The target is a conjugal transfer protein.

Target sequence: MEESEKYLLALLKASWEDEAKLTLNEIQFIMFLLEKELGVELNLDFTPSIFGPYSLNLKETLKRLVSQGIVEVIKSVSLSTFDIYVLRNNVEVEIEDNVMNFFRYWIRKDYYEIFKYLLVSYGSYFDTPMTRR

Starting minibinder sequence: MSPELMAQVVKLLIIFAKETLKNHGNDTKSPDYLIVVKFFIPVEIFLGVKFPDHAKIMALTKEAREAVKSDLSKFIKTLEKILKEVEKQ

Modelled complex:
């Protein structure tokens, strides 16, 4: 199991236990914060987007988990950014207690609180470069 | 965010809110309604960052925040007014 997939499954497990429903945007935010604030190096290669830090690698991992029947997606009609991802069933992952506590802390925040924190603390991740300069 | 991109984002939210109203009415527990509420958050924040001193846009944004709690029809009409103001910029 890839290291990034293990941490992603742990996030989704914490969400499943809390009965929380996370959008792609929230998953991207919390995994970004894992790298930036806990220093867990997953090589997710976050880049700026209009809705904050975005990792294509993380999105592709979610797509793979959906195709394997491990994760269910509840699709938005208009924007994939707000698709909701949930585990179909509980999973067994071994992850550090401090990481699980970190995930629980952020999952329990209102989306507004998470978004505002990232915009204030990591504002450079909220725009897409239009041209090179 | 440019005013042109802001207008596009507001238009997308309007389209999604209209589809949600059509399919689910004001069922605030439906996943689609929850997505409308979440989608409005970045729109609300970007409007406040871009137009902090624009009295009409800020008043309409507050009106939209109240409407999205239970009244998608009012929410949509308020967003359409916001779109017109953004397009003047």
């Amino acid at each position: 199991m890839e290291e990034s997939e293990k941490y992603l499954l742990a996030l989704l497990k914490a969400s499943w236990e809390d009965e929380a429903k996370l959008t792609l945007n929230e998953i991207q935010f919390i995994m970004f914060l894992l790298e930036k604030e806990l220093g867990v190096e997953l090589n997710l290669d976050f880049t700026p987007s209009i809705f904050g830090p975005y990792s294509l690698n993380l999105k592709e991992t979610l797509k793979r988990l959906v195709s394997q029947g491990i994760v269910e997606v509840i699709k938005s009609v208009s924007l994939s950014t707000f698709d909701i991802y949930v585990l179909r069933n509980n999973v067994e992952v071994e992850i550090e207690d401090n990481v699980m506590n970190f995930f629980r802390y952020w999952i329990r925040k209102d989306y507004y609180e998470i978004f505002k924190y990232l915009l204030v603390s990591y504002g450079s991740y909220f725009d897409t470069p239009m041209t090179r300069r | 965010m440019s005013p042109e991109l802001m207008a596009q984002v507001v238009k997308l939210l309007i389209i999604f809110a209209k589809e949600t109203l059509k399919n689910h009415g004001n069922d605030t527990k439906s996943p689609d309604y929850l997505i409308v509420v979440k989608f409005f958050i970045p729109v609300e924040i970007f409007l406040g960052v871009k137009f902090p001193d624009h009295a009409k846009i800020m008043a309409l944004t507050k009106e939209a925040r109240e409407a999205v709690k239970s009244d998608l029809s009012k929410f949509i009409k308020t967003l359409e007014k916001i779109l017109k103001e953004v397009e003047k910029q």

All structures and outcomes here come from computer predictions, with nothing measured in the lab.

The first mutant is Ile45Pro, in the binder's second helix, where the isoleucine rests against the target's Tyr112 and Phe115. The mutation is predicted to impair binding. No reliable arrangement of the two proteins emerges, so there are no new contacts to read. Proline lacks the backbone NH that a helix uses for hydrogen bonding, and it probably distorts the helix as well as removing a good partner for two aromatic rings. The starting design remains the baseline.

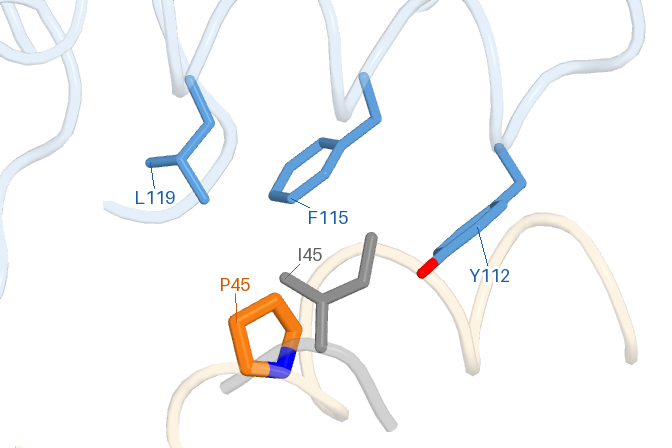
Ile45Pro, with the old side chain in gray, the new one in orange and the target's Tyr112, Phe115 and Leu119 in blue. Only one of the repeated predictions is pictured each time, with dashes for its possible hydrogen bonds; the description keeps to bonds found in a majority of the models.

Next door, Phe46Glu replaces a ring that lies against the target's Ile50 and Phe115. This is also predicted to be damaging, and the binder's placement becomes uncertain. A likely reason is the cost of taking a charged carboxylate out of water and setting it between nonpolar side chains.

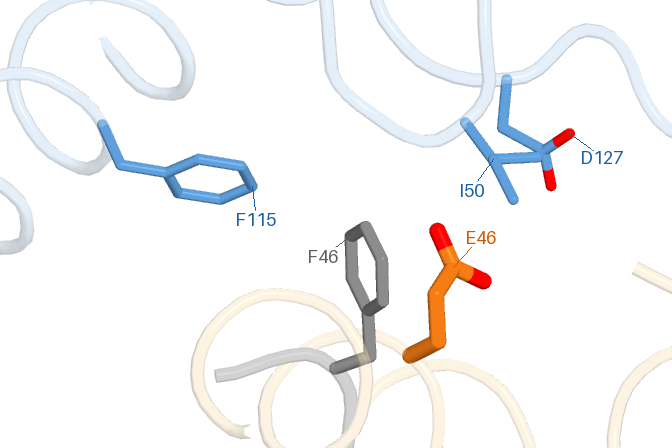
Phe46Glu beside the target's Ile50, Phe115 and Asp127.

Phe46His offers the same target residues, Ile50 and Phe115, a smaller and more polar ring. It is predicted to be tolerated, with no gain to carry forward. The histidine only grazes both residues, while binder Pro31 loses contact with target Ile74 and binder Lys38 with target Thr23. A flat, mostly uncharged ring may be an adequate substitute in this particular design.

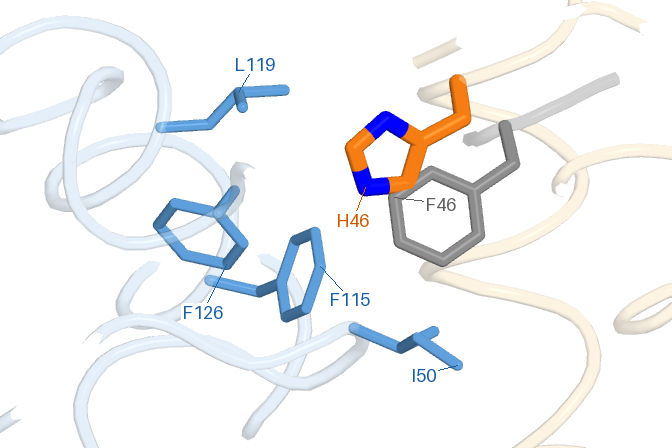
Phe46His with the target's Ile50, Phe115, Leu119 and Phe126.

In the binder's first helix, Val9Ser changes a residue that only brushes the target's Ile50. Binding is predicted to be impaired, and the mutant has no dependable docked position. So faint a contact hardly explains the loss. Valine may help hold the binder's own helices together, a job for which a small polar serine is less suited.

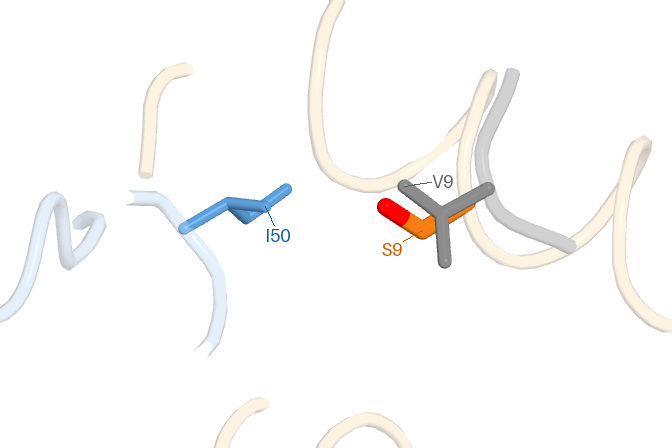
Val9Ser near the target's Ile50.

Ile35Asn puts an amide on the second helix, where isoleucine sits against the target's Ser76, Phe82 and Ile84. The predicted effect is neutral, so the baseline stands. Asparagine keeps only Phe82 of those partners, but adds a hydrogen bond to its backbone. Elsewhere, binder Glu19 reaches target Val77, while binder Pro31 and Lys38 let go of target Ile74 and Thr23, respectively. The new interactions may roughly repay the lost packing.

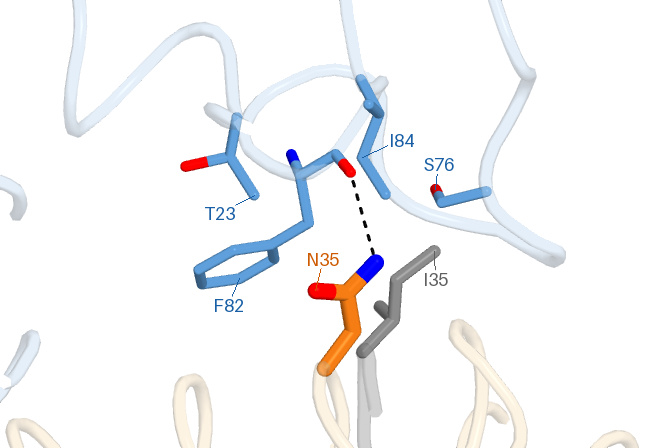
Ile35Asn among the target's Thr23, Ser76, Phe82 and Ile84.

One helical turn along, Phe39Leu alters the side chain that meets the target's Leu79 and Phe82. The swap is predicted to be damaging, and it leaves no well-defined complex. Leucine is still hydrophobic, which suggests that this site depends on the reach or flat face of the phenyl ring.

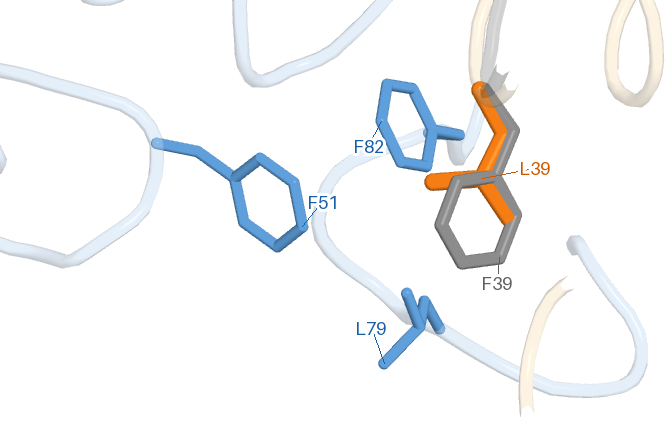
Phe39Leu, overlaid on the baseline's pose, with the target's Phe51, Leu79 and Phe82.

Ile41Glu introduces a charge where the second helix leans on the target's Tyr111 and Tyr112. This mutation is predicted to impair binding, and the binder can no longer be placed with confidence. Although tyrosines carry hydroxyl groups, these two probably present mainly their rings here, making a nonpolar side chain the better neighbor.

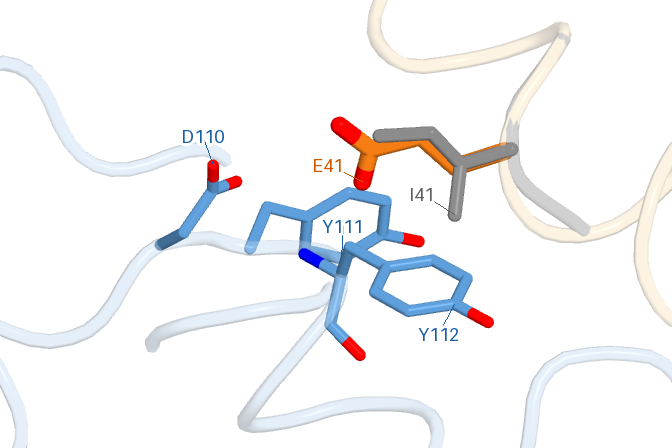
Ile41Glu, superimposed on the baseline's pose, with the target's Asp110, Tyr111 and Tyr112.

Pro42Ser changes a residue within the second helix that nestles among the target's Phe51, Tyr111 and Phe115. It is predicted to improve binding greatly and becomes the new baseline. Serine still touches both phenylalanines and now forms a hydrogen bond with Tyr111. Binder Lys38 also settles against target Glu26, already its salt-bridge partner, and leaves target Thr23. The gain plausibly comes from fitting a hydroxyl into a small space, perhaps helped by relieving the helix of a proline.

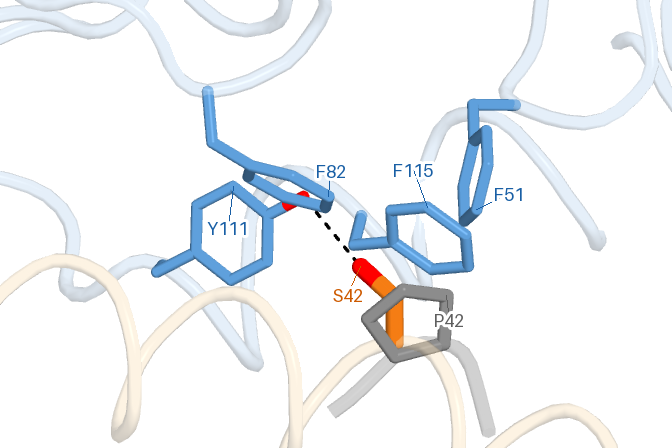
Pro42Ser surrounded by the target's Phe51, Phe82, Tyr111 and Phe115.

With Ser42 in place, Asp32Glu lengthens an acidic side chain early in the second helix that has no consistent contact with the target. The mutation is predicted to be advantageous and joins the baseline. Glutamate just reaches target Ile74, while binder Leu12 gains a backbone hydrogen bond to target Ser78 and contact with target Leu79. Since the direct contact is so light, the benefit may be indirect: glutamate favors helices more than aspartate does and could subtly change how the binder sits.

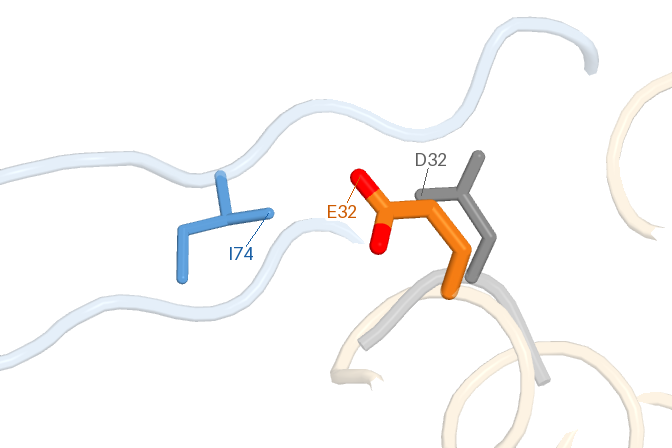
Asp32Glu near the target's Ile74.

Phe46His returns on this updated baseline, where the phenylalanine touches the target's Phe51 as well as Ile50 and Phe115. This time it is predicted to be severely damaging. Histidine forms a hydrogen bond to the Ile50 backbone and stays against Phe115, but gives up the packing with Ile50 and Phe51, while binder Met1 moves against Ile50. The phenyl ring seems to matter more once it is seated in a fuller hydrophobic cluster, so tolerance in one design need not carry over to the next.

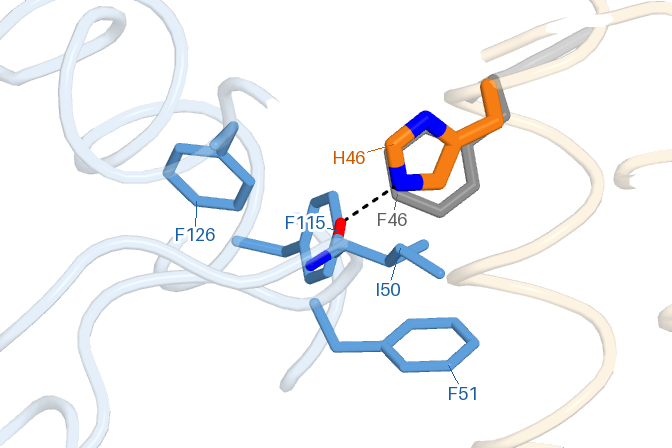
Phe46His with the target's Ile50, Phe51, Phe115 and Phe126.

Leu5Tyr enlarges a first-helix residue that lies on the target's Ile50. Binding is predicted to be sharply impaired. The tyrosine leaves Ile50 and rests on target Met130 instead. It is probably too bulky for the leucine's niche, and the new contact appears to be a poor replacement.

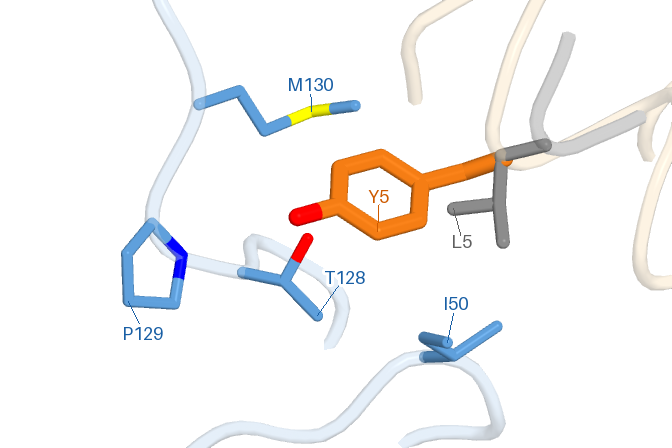
Leu5Tyr alongside the target's Ile50, Thr128, Pro129 and Met130.

Phe46Gln substitutes a flexible amide for the ring held by the target's Ile50, Phe51 and Phe115. The predicted damage is large. Like histidine, glutamine makes a hydrogen bond to the Ile50 backbone and retains packing only with Phe115; binder Met1 also picks up target Thr131. Together, the two mutants suggest that a hydrogen bond here cannot make up for the hydrophobic contact this baseline enjoys.

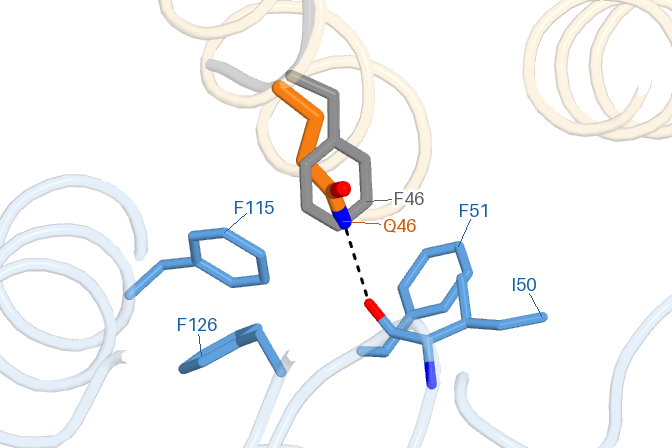
Phe46Gln among the target's Ile50, Phe51, Phe115 and Phe126.

Ser42Met places a long nonpolar side chain where serine touches the target's Phe51 and Phe115 and hydrogen-bonds to Tyr111. It is predicted to impair binding heavily. Methionine keeps both phenylalanine contacts and reaches target Phe82, as does binder Lys38, but the bond to Tyr111 is gone. Despite the aromatic surroundings, small size and a well-placed hydroxyl seem to count for more than added hydrophobic bulk.

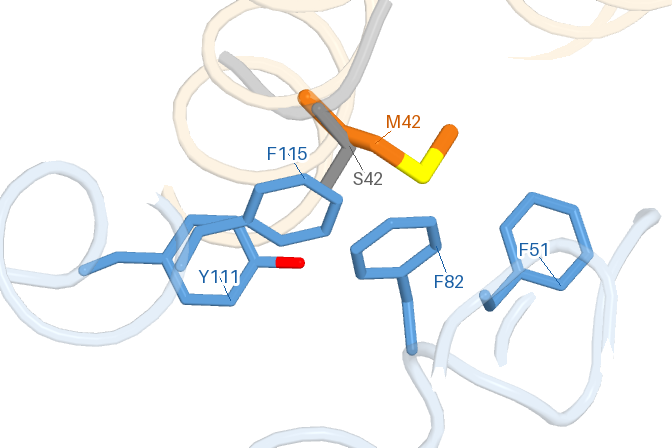
Ser42Met with the target's Phe51, Phe82, Tyr111 and Phe115.

Back on the first helix, Phe16Glu puts a carboxylate in place of a ring that lies on the target's loop residues Ser76 and Val77. This is predicted to be highly advantageous, and the mutant becomes the baseline. Glutamate preserves both contacts and adds hydrogen bonds to the side chains of target Ser76 and Ser78 and the backbone of Val77 and Ser78. Binder Leu12 loses its contact with target Leu79. The loop offers hydroxyls and backbone NH groups that a phenyl ring cannot satisfy, which likely explains why glutamate suits this site better than binder positions 41 and 46.

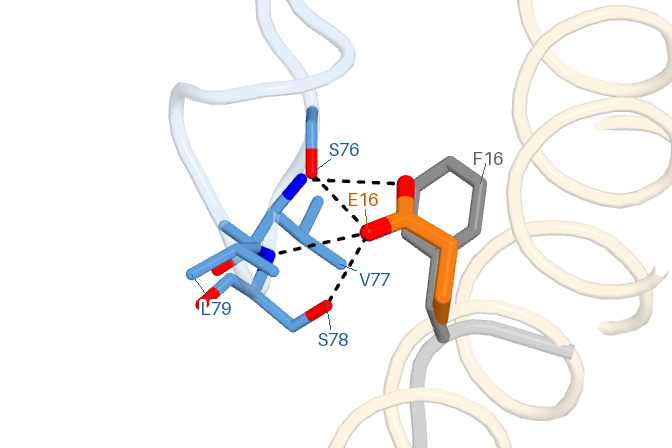
Phe16Glu beside the target's Ser76, Val77, Ser78 and Leu79.

Met1Ile changes the binder's N-terminal residue, which has only a glancing contact with the target's Ile50. It is predicted to be tolerated and is not kept. Isoleucine skims target Ile50 and Thr131, as might be expected of a loose chain end that contributes little with either side chain.

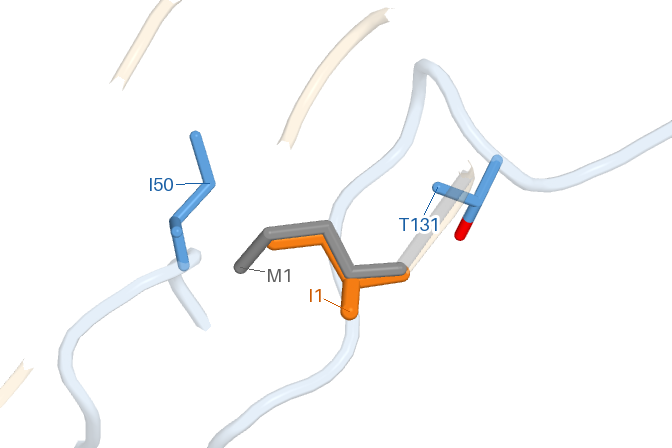
Met1Ile near the target's Ile50 and Thr131.

Glu63Lys reverses a charge on the binder's third helix, at a position with no lasting target contact. Predicted binding is essentially unchanged, and the baseline keeps its glutamate. Lysine finds no partner on the target either, so the site is probably too remote for its charge to matter much.

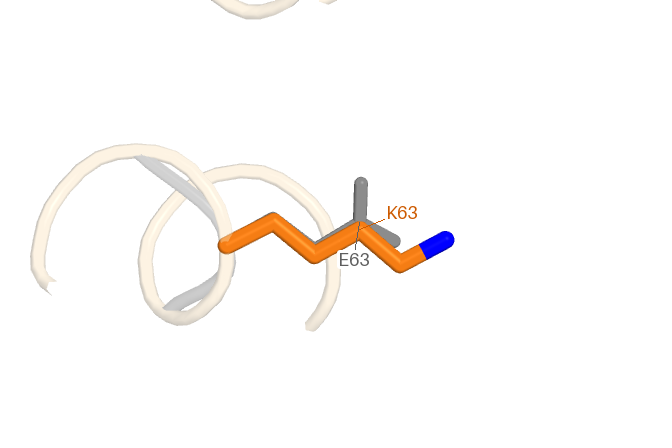
Glu63Lys, with no target residue close enough to draw.

Leu12Ile moves the branch point of a first-helix residue that touches the target's Ser78 and makes a backbone hydrogen bond to it. The change is predicted to be neutral, so leucine stays. Isoleucine trades those interactions for contact with target Leu79, while binder Glu16 closes in on Ser78. The gains and losses along this loop appear to cancel.

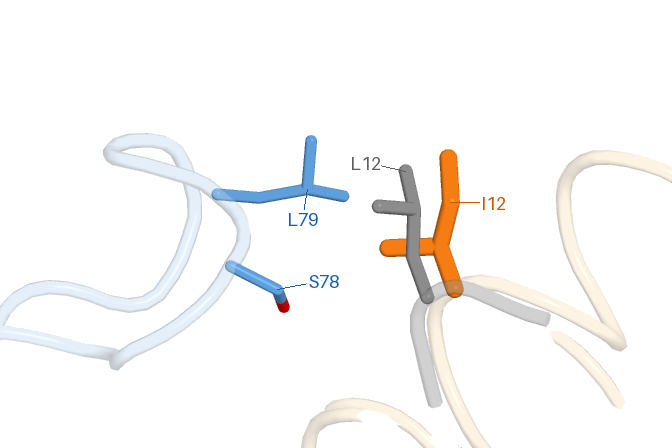
Leu12Ile next to the target's Ser78 and Leu79.

Further along that helix, Glu19Ile removes the charge from a residue resting on the target's Val77. It is predicted to be tolerated without displacing the baseline. Isoleucine touches the same valine, suggesting that either side chain supplies enough carbon surface and that the charge matters little.

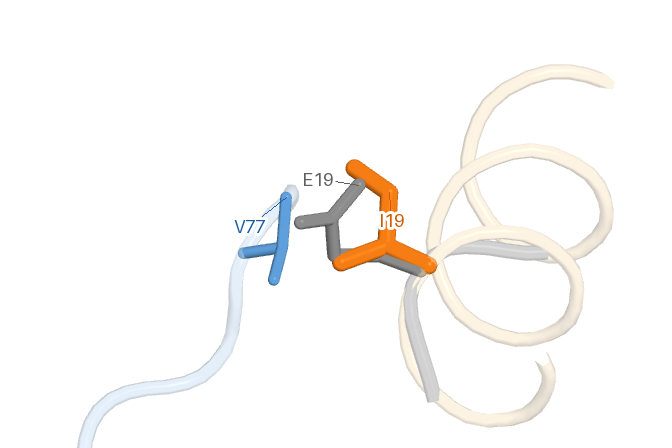
Glu19Ile beside the target's Val77.

The best design overall is Phe16Glu/Asp32Glu/Pro42Ser, which has a confidently modelled interface and is predicted to bind far better than the starting design.

Its sequence: MSPELMAQVVKLLIIEAKETLKNHGNDTKSPEYLIVVKFFISVEIFLGVKFPDHAKIMALTKEAREAVKSDLSKFIKTLEKILKEVEKQ

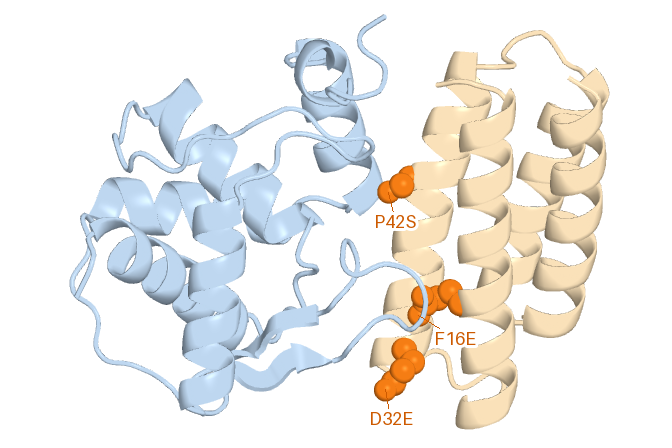
The whole final complex, with the target in pale blue, the binder in pale orange and the side chains of Phe16Glu/Asp32Glu/Pro42Ser as orange spheres.

The predictions favor a binder whose second helix covers the target's hydrophobic surface with well-fitted nonpolar side chains. That means Phe39 against target Leu79 and Phe82, Ile41 and Ile45 across target Tyr111, Tyr112 and Phe115, and Phe46 among target Ile50, Phe51, Phe115 and Phe126. Leu5 on the first helix helps cover target Ile50.

Polar groups are favored where the target offers a matching partner and the packing survives. The clearest cases are a small serine at binder position 42, bonded to target Tyr111, and a glutamate at 16, bonded to the target loop from Ser76 to Ser78. Glutamate is also preferred to aspartate at 32, perhaps indirectly. Binder Lys38 maintains a salt bridge with target Glu26, though no mutant tests its importance.

The changes to avoid, according to the predictions, are glutamate at binder positions 41 or 46, proline at 42 or 45, methionine at 42, tyrosine at 5, serine at 9 and leucine at 39. Histidine and glutamine are also costly at 46 once Ser42 and Glu32 are present. Binder positions 1, 12, 19, 35 and 63 each accept the one substitution tried, with no predicted gain.